Client: How does a binder grip a surface crowded with carboxylates, which are costly to pull out of water, yet interspersed with aromatic rings? That is the problem at this largely helical site on the loader and inhibitor of G40P protein.

Target: MDSTEIISQLIQRRKDLHPDDPAIQEIWNEMVEVLKDNEEKTISLFNSSSKEELYWLSEIFEDLSFEFQSKKLIDCLLELQEKSPDIDMEDDILYAKESMNNDQ

Starting nanobody: EVQLVESGGGLVQPGGSLTLSCAASGFTFGISIMAWYRQAPGKKRELVAGISRSGRTLYMDSVKGRFTISRDNAKNSVYLQMNSLRAEDTAVYYCAARPTGHGPPGRREDYWGQGTLVTVSS

Here is the predicted structure of the unmutated complex.
């Protein structure tokens, strides 16, 4: 099963959980494990995602930023925010920026 | 029932330090985003600092380098270390929590403490 199909299934599992369910952390861990080894595929996935998918994927933006340490990822996220300013991901993108080791 | 209980406020001279604490119960702390807000008399409540579930931090510009937010998931607690305090930092400080991983607390579904007063005065 390719990463796009795996991520789609994980998003559905996340949507089905109560917002306070501790099992959410395991779903986040699985999403990060699927994506962390290939930044280019991750960016491609984000660029092809619907607004609903981005809403849920935004929960792991900080984790992926920590893994990739990549300005390219941050630029991708900022462009996504410009395209879809009506979804709730502004602060997740700020936390992704703060996860990069460029502050002293 | 969700509870957020702030403590550590008080009177301090300019240049002094305080540590605020917030004890949380009634929700899954480890997956929540925690924040400190403050409200001075006659002003709107403003975000001071936020900390994500993984420990990443966000600060308003005027407190960067002076304030440090931290969390202890084993104690269900969040802290604000405030150094080099100024008169403009005088406010009621509120602990806030968002039990999902989306953004800093401050939306209608967030939880709020009752606040602790910090006064910075000669």
């Amino acid at each position: 099963m390719d990463s796009t199909e795996i991520i789609s299934q994980l998003i559905q599992r996340r949507k089905d959980l109560h917002p306070d369910d501790p099992a959410i952390q395991e779903i986040w861990n699985e999403m990060v494990e699927v994506l962390k080894d290939n930044e280019e595929k991750t960016i491609s996935l984000f660029n092809s995602s619907s607004k609903e998918e981005l809403y849920w994927l935004s929960e792991i933006f900080e984790d992926l930023s920590f893994e990739f340490q990549s300005k390219k990822l941050i630029d991708c996220l900022l462009e996504l925010q410009e395209k879809s300013p009506d979804i709730d991901m502004e602060d997740d993108i700020l936390y992704a920026k703060e996860s990069m080791n460029n502050d002293q | 029932e969700v509870q957020l209980v702030e403590s550590g406020g008080g009177l301090v001279q300019p240049g002094g330090s305080l540590t605020l604490s917030c004890a949380a119960s009634g929700f899954t702390f480890g997956i929540s985003i925690m924040a400190w807000y403050r409200q001075a008399p006659g002003k709107k409540r403003e975000l001071v600092a936020g900390i994500s579930r993984s420990g990443r931090t966000l600060y308003m510009d005027s407190v960067k380098g002076r304030f440090t937010i931290s969390r202890d998931n084993a104690k269900n607690s969040v802290y604000l270390q405030m150094n080099s305090l100024r008169a403009e930092d005088t406010a009621v400080y509120y602990c806030a929590a968002r039990p999902t991983g989306h953004g800093p607390p401050g939306r209608r579904e967030d939880y709020w403490g009752q606040g602790t007063l910090v006064t910075v005065s000669s």

Consultant: In general, buried charges need polar partners, and rings need close-fitting neighbors. Every judgment about binding here comes from a prediction, with structures and outcomes alike computed rather than measured. Numbering runs sequentially along each chain, not by an antibody scheme, and all replacements are in the binder.

Client: What happens with threonine 28 to aspartate and arginine 98 to glycine?

Consultant: The calculation disfavors this design relative to the start. Thr28, in the binder's CDR1 loop, hydrogen-bonds to target Asp20 and rests against target Pro22, while Arg98 in CDR3 has no steady partner. The variant has no reliable pose. Aspartate may repel Asp20, but glycine could also loosen CDR3.

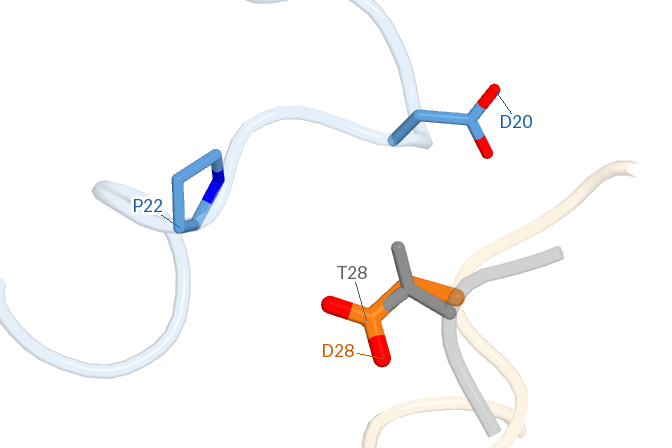
Threonine 28 to aspartate near target Asp20 and Pro22, with the old side chain gray, the new orange and target residues blue. In every panel, a dashed line is a polar contact in that particular model; the text counts only contacts that most of the models share.

Client: And arginine 53 to lysine with proline 104 to aspartate?

Consultant: The predicted effect is positive, making this the best design so far. In CDR2, Lys53 keeps arginine's contacts with the target: packing against Trp28, a hydrogen bond to the Glu59 backbone and a salt bridge with Asp63. Neither residue at CDR3 position 104 makes steady contact. Binder Ile51 gains a backbone hydrogen bond to target Tyr95, while binder His102 stops packing against target Glu59. These shifts don't clearly explain the gain.

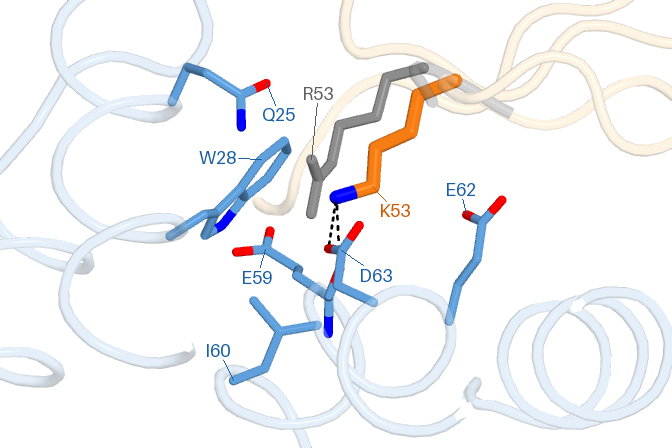
Arginine 53 to lysine beside target Trp28, Glu59, Glu62 and Asp63.

Client: Building on that, serine 52 to threonine and serine 54 to histidine?

Consultant: That pair is disfavored. Both CDR2 serines hydrogen-bond to target Glu62, and Ser52 also lies against target Tyr95. The variant cannot be placed confidently; perhaps larger side chains crowd the carboxylate.

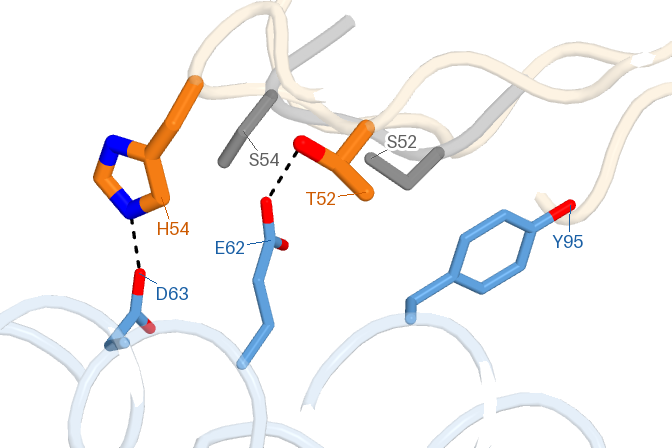
Serine 52 to threonine and serine 54 to histidine near target Glu62, Asp63 and Tyr95.

Client: What about glycine 101 to leucine and arginine 108 to phenylalanine?

Consultant: The predicted effect is negative. In CDR3, Gly101 grazes target Arg14, Pro19, Trp56 and Glu59, while Arg108 hydrogen-bonds to target Ser58 and pairs with target Asp92. Leucine may lack room, though no dependable pose shows it.

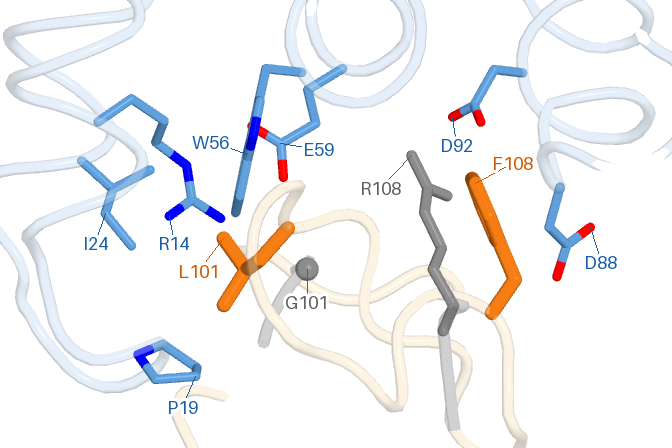
Glycine 101 to leucine and arginine 108 to phenylalanine, overlaid on the earlier pose near target Arg14, Glu59 and Asp92.

Client: Lysine 53 to tyrosine, with arginine 108 to methionine?

Consultant: This is strongly disfavored, and its placement is uncertain. It removes the charges that paired with target Asp63 and Asp92. An uncharged ring probably suits the acidic surroundings of binder position 53 poorly, but the two effects cannot be separated.

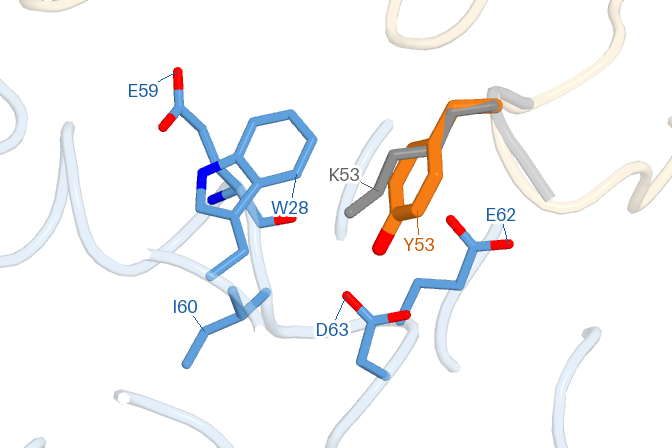
Lysine 53 to tyrosine, overlaid on the earlier pose near target Trp28, Glu62 and Asp63.

Client: How do threonine 100 to proline and arginine 108 to serine fare?

Consultant: The calculation strongly favors them, and both carry forward. In CDR3, Thr100 hydrogen-bonds to target Arg14 and touches target Trp28; proline gives up that bond and lies against both Ile24 and Trp28 of the target. Binder Ser108 only brushes target Pro19, so arginine's polar contacts appear dispensable. Binder Lys53 adds a salt bridge to target Glu62. Proline may supply a rigid nonpolar surface, though the credit belongs to the pair.

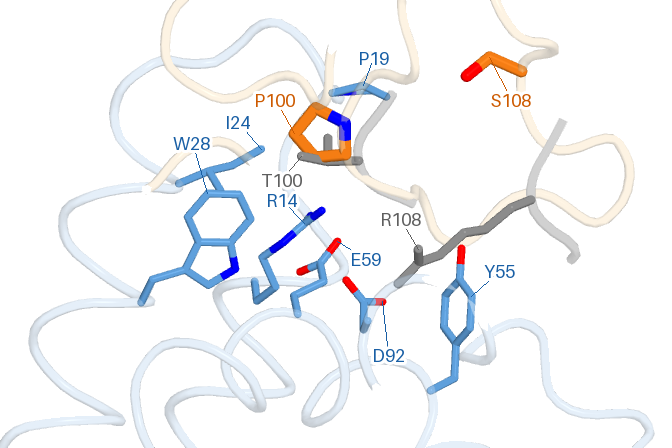
Threonine 100 to proline and arginine 108 to serine near target Pro19, Ile24, Trp28 and Asp92.

Client: What of lysine 53 to asparagine and glycine 101 to tyrosine?

Consultant: The predicted effect is large and negative. Asparagine cannot reproduce lysine's salt bridges, and binder Gly101 now hydrogen-bonds through its backbone to target Arg14 and Glu59, a close approach that tyrosine might obstruct. No trustworthy pose emerges.

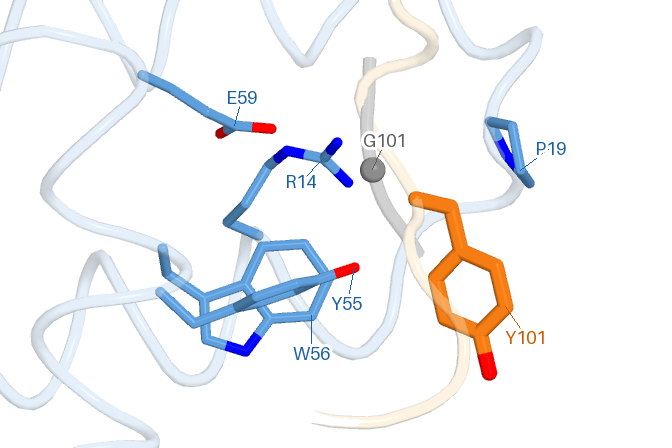
Glycine 101 to tyrosine among target Arg14, Tyr55, Trp56 and Glu59.

Client: Threonine 57 to histidine, together with proline 100 to leucine?

Consultant: The calculation heavily disfavors that design. Thr57 in CDR2 only skims target Tyr95 and Glu98, whereas binder Pro100 sits against target Ile24 and Trp28. Leucine is also nonpolar, so shape or rigidity may matter, but the new contacts are unresolved.

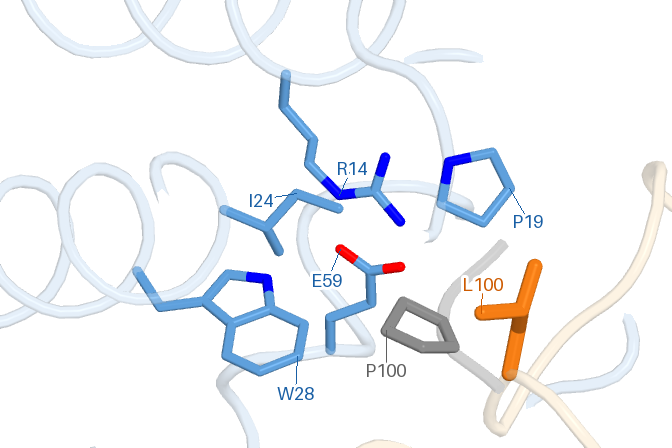
Proline 100 to leucine beside target Pro19, Ile24 and Trp28.

Client: Suppose we take lysine 53 to arginine and serine 54 to valine?

Consultant: The predicted effect is negative. Binder Arg53 keeps the contacts with target Trp28, Glu59 and Asp63 but lacks the bridge to Glu62. Valine merely presses against target Glu62, where serine hydrogen-bonds to both Glu62 and Asp63. The carboxylates are probably left short of polar partners.

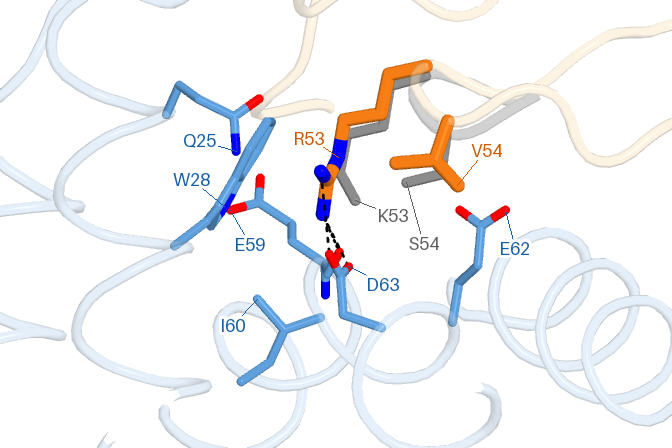
Lysine 53 to arginine and serine 54 to valine near target Trp28, Glu62 and Asp63.

Client: And serine 52 to glutamate with arginine 107 to lysine?

Consultant: They are strongly disfavored, with no convincing pose. Glutamate puts a negative charge where serine bonds to target Glu62, so repulsion is plausible. The CDR3 replacement keeps its charge, at a position only lightly touching target Tyr55.

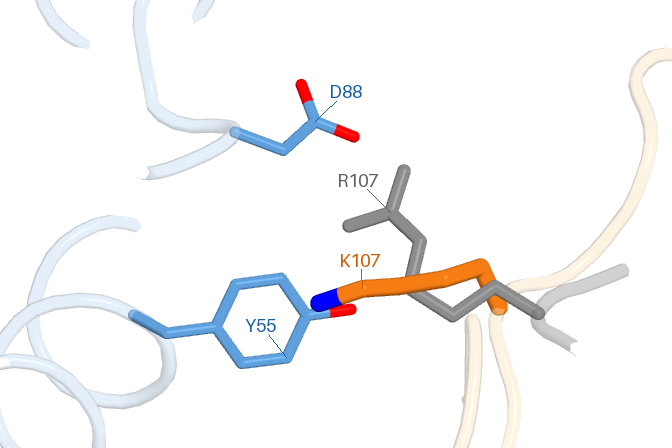
Arginine 107 to lysine, overlaid on the earlier pose near target Tyr55 and Asp88.

Client: What do isoleucine 31 to lysine and isoleucine 51 to leucine do?

Consultant: Their predicted effect is strongly negative. Ile31 in CDR1 covers target Ile24 and Trp28, where burying a charge could be costly. Leucine in CDR2 might also disturb the backbone bond to target Tyr95. The variant's position is too uncertain to tell.

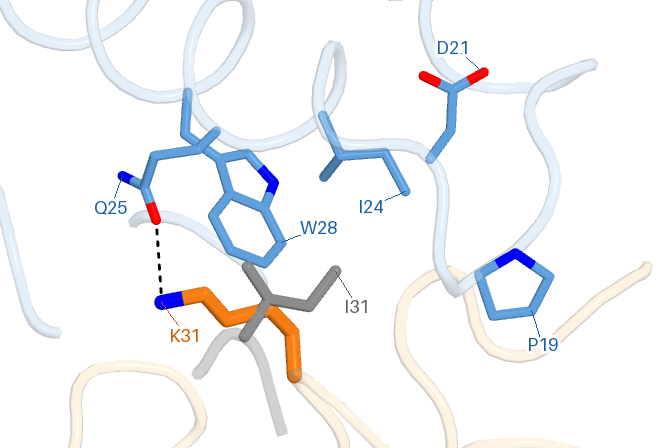
Isoleucine 31 to lysine near target Ile24, Gln25 and Trp28.

Client: Glycine 101 to serine, plus arginine 107 to proline?

Consultant: This design is disfavored. Binder Ser101 keeps the backbone bonds to target Arg14 and Glu59 and adds packing against target Tyr55 and Trp56. Binder position 107 trades a glancing contact with target Tyr55 for one with Asp88. The contacts don't explain the loss.

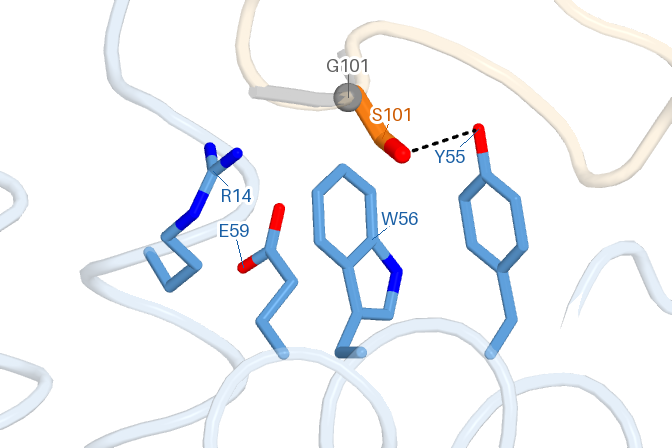
Glycine 101 to serine among target Arg14, Tyr55, Trp56 and Glu59.

Client: How about serine 32 to tyrosine and histidine 102 to glutamate?

Consultant: The calculation favors this, and it becomes the best design so far. Tyr32 in CDR1 hydrogen-bonds to target Asp20, where serine has no steady contact. Glu102 in CDR3 keeps histidine's packing against target Pro19 and adds a backbone bond to target Tyr55. Binder Thr28 and Ile31 gain contacts with target Asp20, as does binder Pro100 with target Pro19, although binder Ser54 loses its bond to target Glu62. Together, the replacements may seat this target loop better.

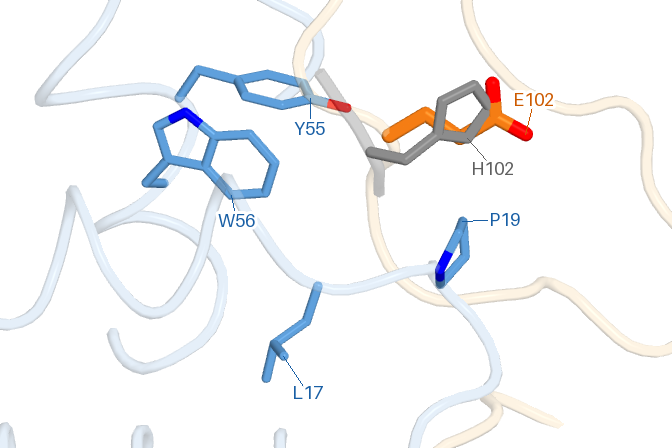
Histidine 102 to glutamate near target Pro19, Tyr55 and Trp56.

Client: From there, arginine 56 to phenylalanine and arginine 98 to tyrosine?

Consultant: A large negative effect is predicted. Arg56 in CDR2 lies along target Phe66 and Ser99, hydrogen-bonding to the latter, and binder Arg98 now pairs with target Asp91. The variant has no reliable pose; losing both charges may hurt on so acidic a surface.

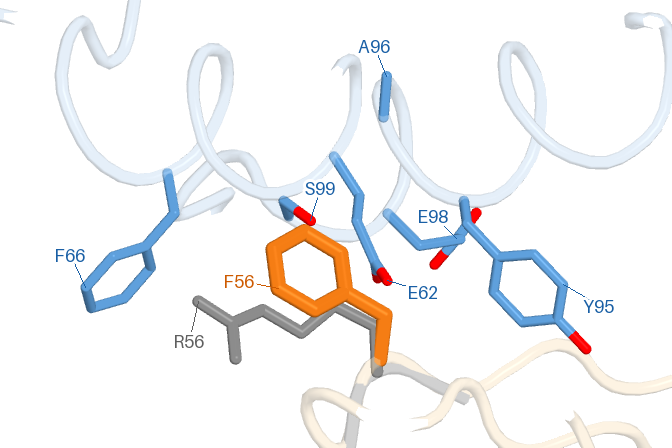
Arginine 56 to phenylalanine, overlaid on the earlier pose near target Phe66 and Ser99.

Client: What about arginine 56 to alanine with arginine 107 to serine?

Consultant: The calculation strongly disfavors it. Alanine touches target Tyr95 but gives up target Phe66 and Ser99. Binder Arg107 by now packs against target Asp88 and forms a salt bridge with it, whereas serine finds no steady partner. Either loss could matter.

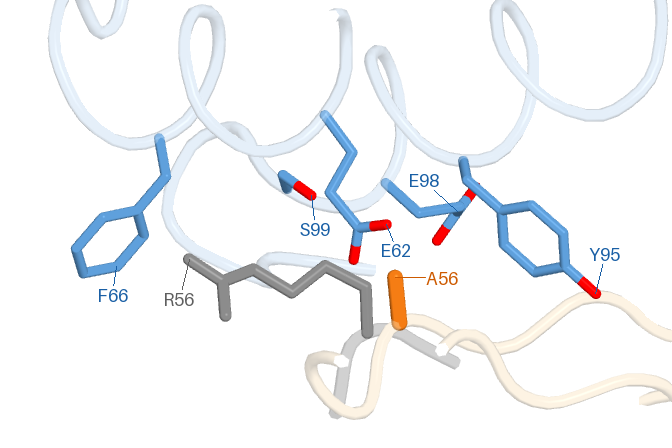
Arginine 56 to alanine near target Phe66, Tyr95 and Ser99.

Client: And isoleucine 31 to asparagine with proline 99 to leucine?

Consultant: The predicted effect is sharply negative. Asparagine retains target Trp28 but loses Asp20 and Ile24, and binder Thr28 loses hydrogen bonds to target Asp20 and packing against Pro22. Leu99 in CDR3 meets target Pro19 more fully than proline does, and binder Ser54 and Gly101 gain hydrogen bonds, apparently too little to offset a loosened CDR1.

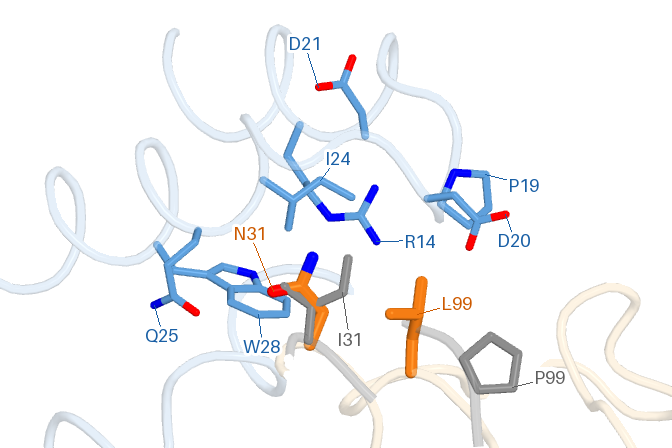
Isoleucine 31 to asparagine and proline 99 to leucine near target Pro19, Asp20, Ile24 and Trp28.

Client: Isoleucine 33 to valine, with arginine 56 to alanine?

Consultant: This is heavily disfavored. Valine in CDR1 preserves isoleucine's packing against target Tyr95, but alanine only grazes target Glu62, Tyr95 and Ser99, without arginine's hydrogen bond or reach to Phe66. Binder Ser54, Glu102 and Arg107 also shed contacts. Arg56 looks important to the binder, though it is never replaced alone.

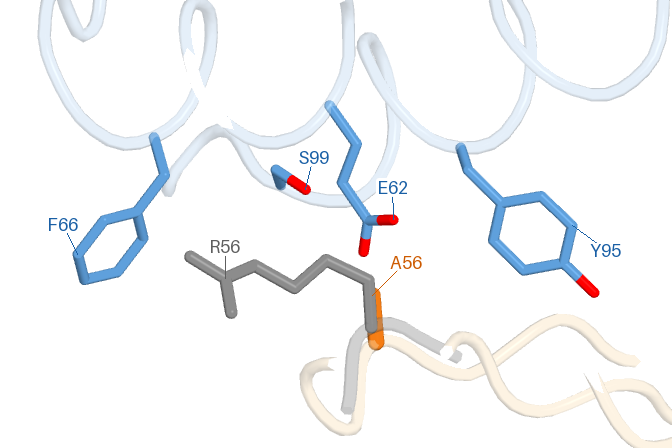
Arginine 56 to alanine beside target Glu62, Phe66, Tyr95 and Ser99.

Client: Which design comes out best overall?

Consultant: The one carrying Tyr32, Lys53, Pro100, Glu102, Asp104 and Ser108. The calculation strongly favors it over the start, and its interface is confidently predicted.

Its sequence: EVQLVESGGGLVQPGGSLTLSCAASGFTFGIYIMAWYRQAPGKKRELVAGISKSGRTLYMDSVKGRFTISRDNAKNSVYLQMNSLRAEDTAVYYCAARPPGEGDPGRSEDYWGQGTLVTVSS

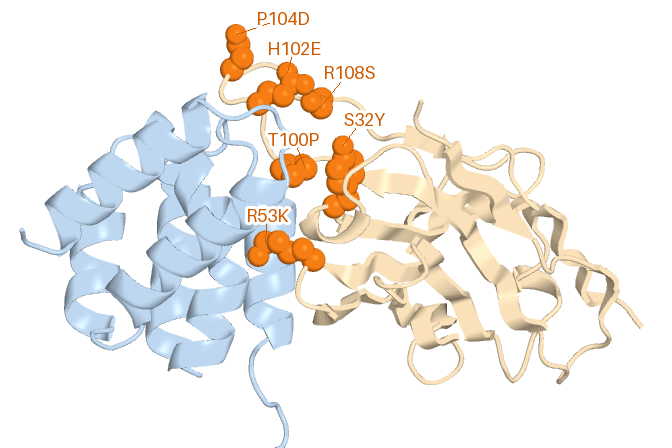
The whole final complex, with the target pale blue, the binder pale orange and side chains that differ from the start as orange spheres.

Client: So what does this target want from a binder?

Consultant: The predictions favor positive charges and small hydroxyl groups facing its acids: binder Lys53, Ser52 and Ser54 around target Glu62 and Asp63, and binder Arg98 and Arg107 at target Asp91 and Asp88. They also favor hydrogen-bond donors, binder Thr28 and Tyr32, at target Asp20, and the long reach of binder Arg56 to target Phe66 and Ser99.

For nonpolar cover, they favor binder Ile31 and Pro100 over target Ile24 and Trp28, with binder Ile33 and Leu58 against target Tyr95. Designs that enlarge binder Gly101, make position 31 polar, remove the charge at 53 or 56, or put acids at 28 or 52 are disfavored. Because the replacements come in pairs, each single-position preference remains an inference.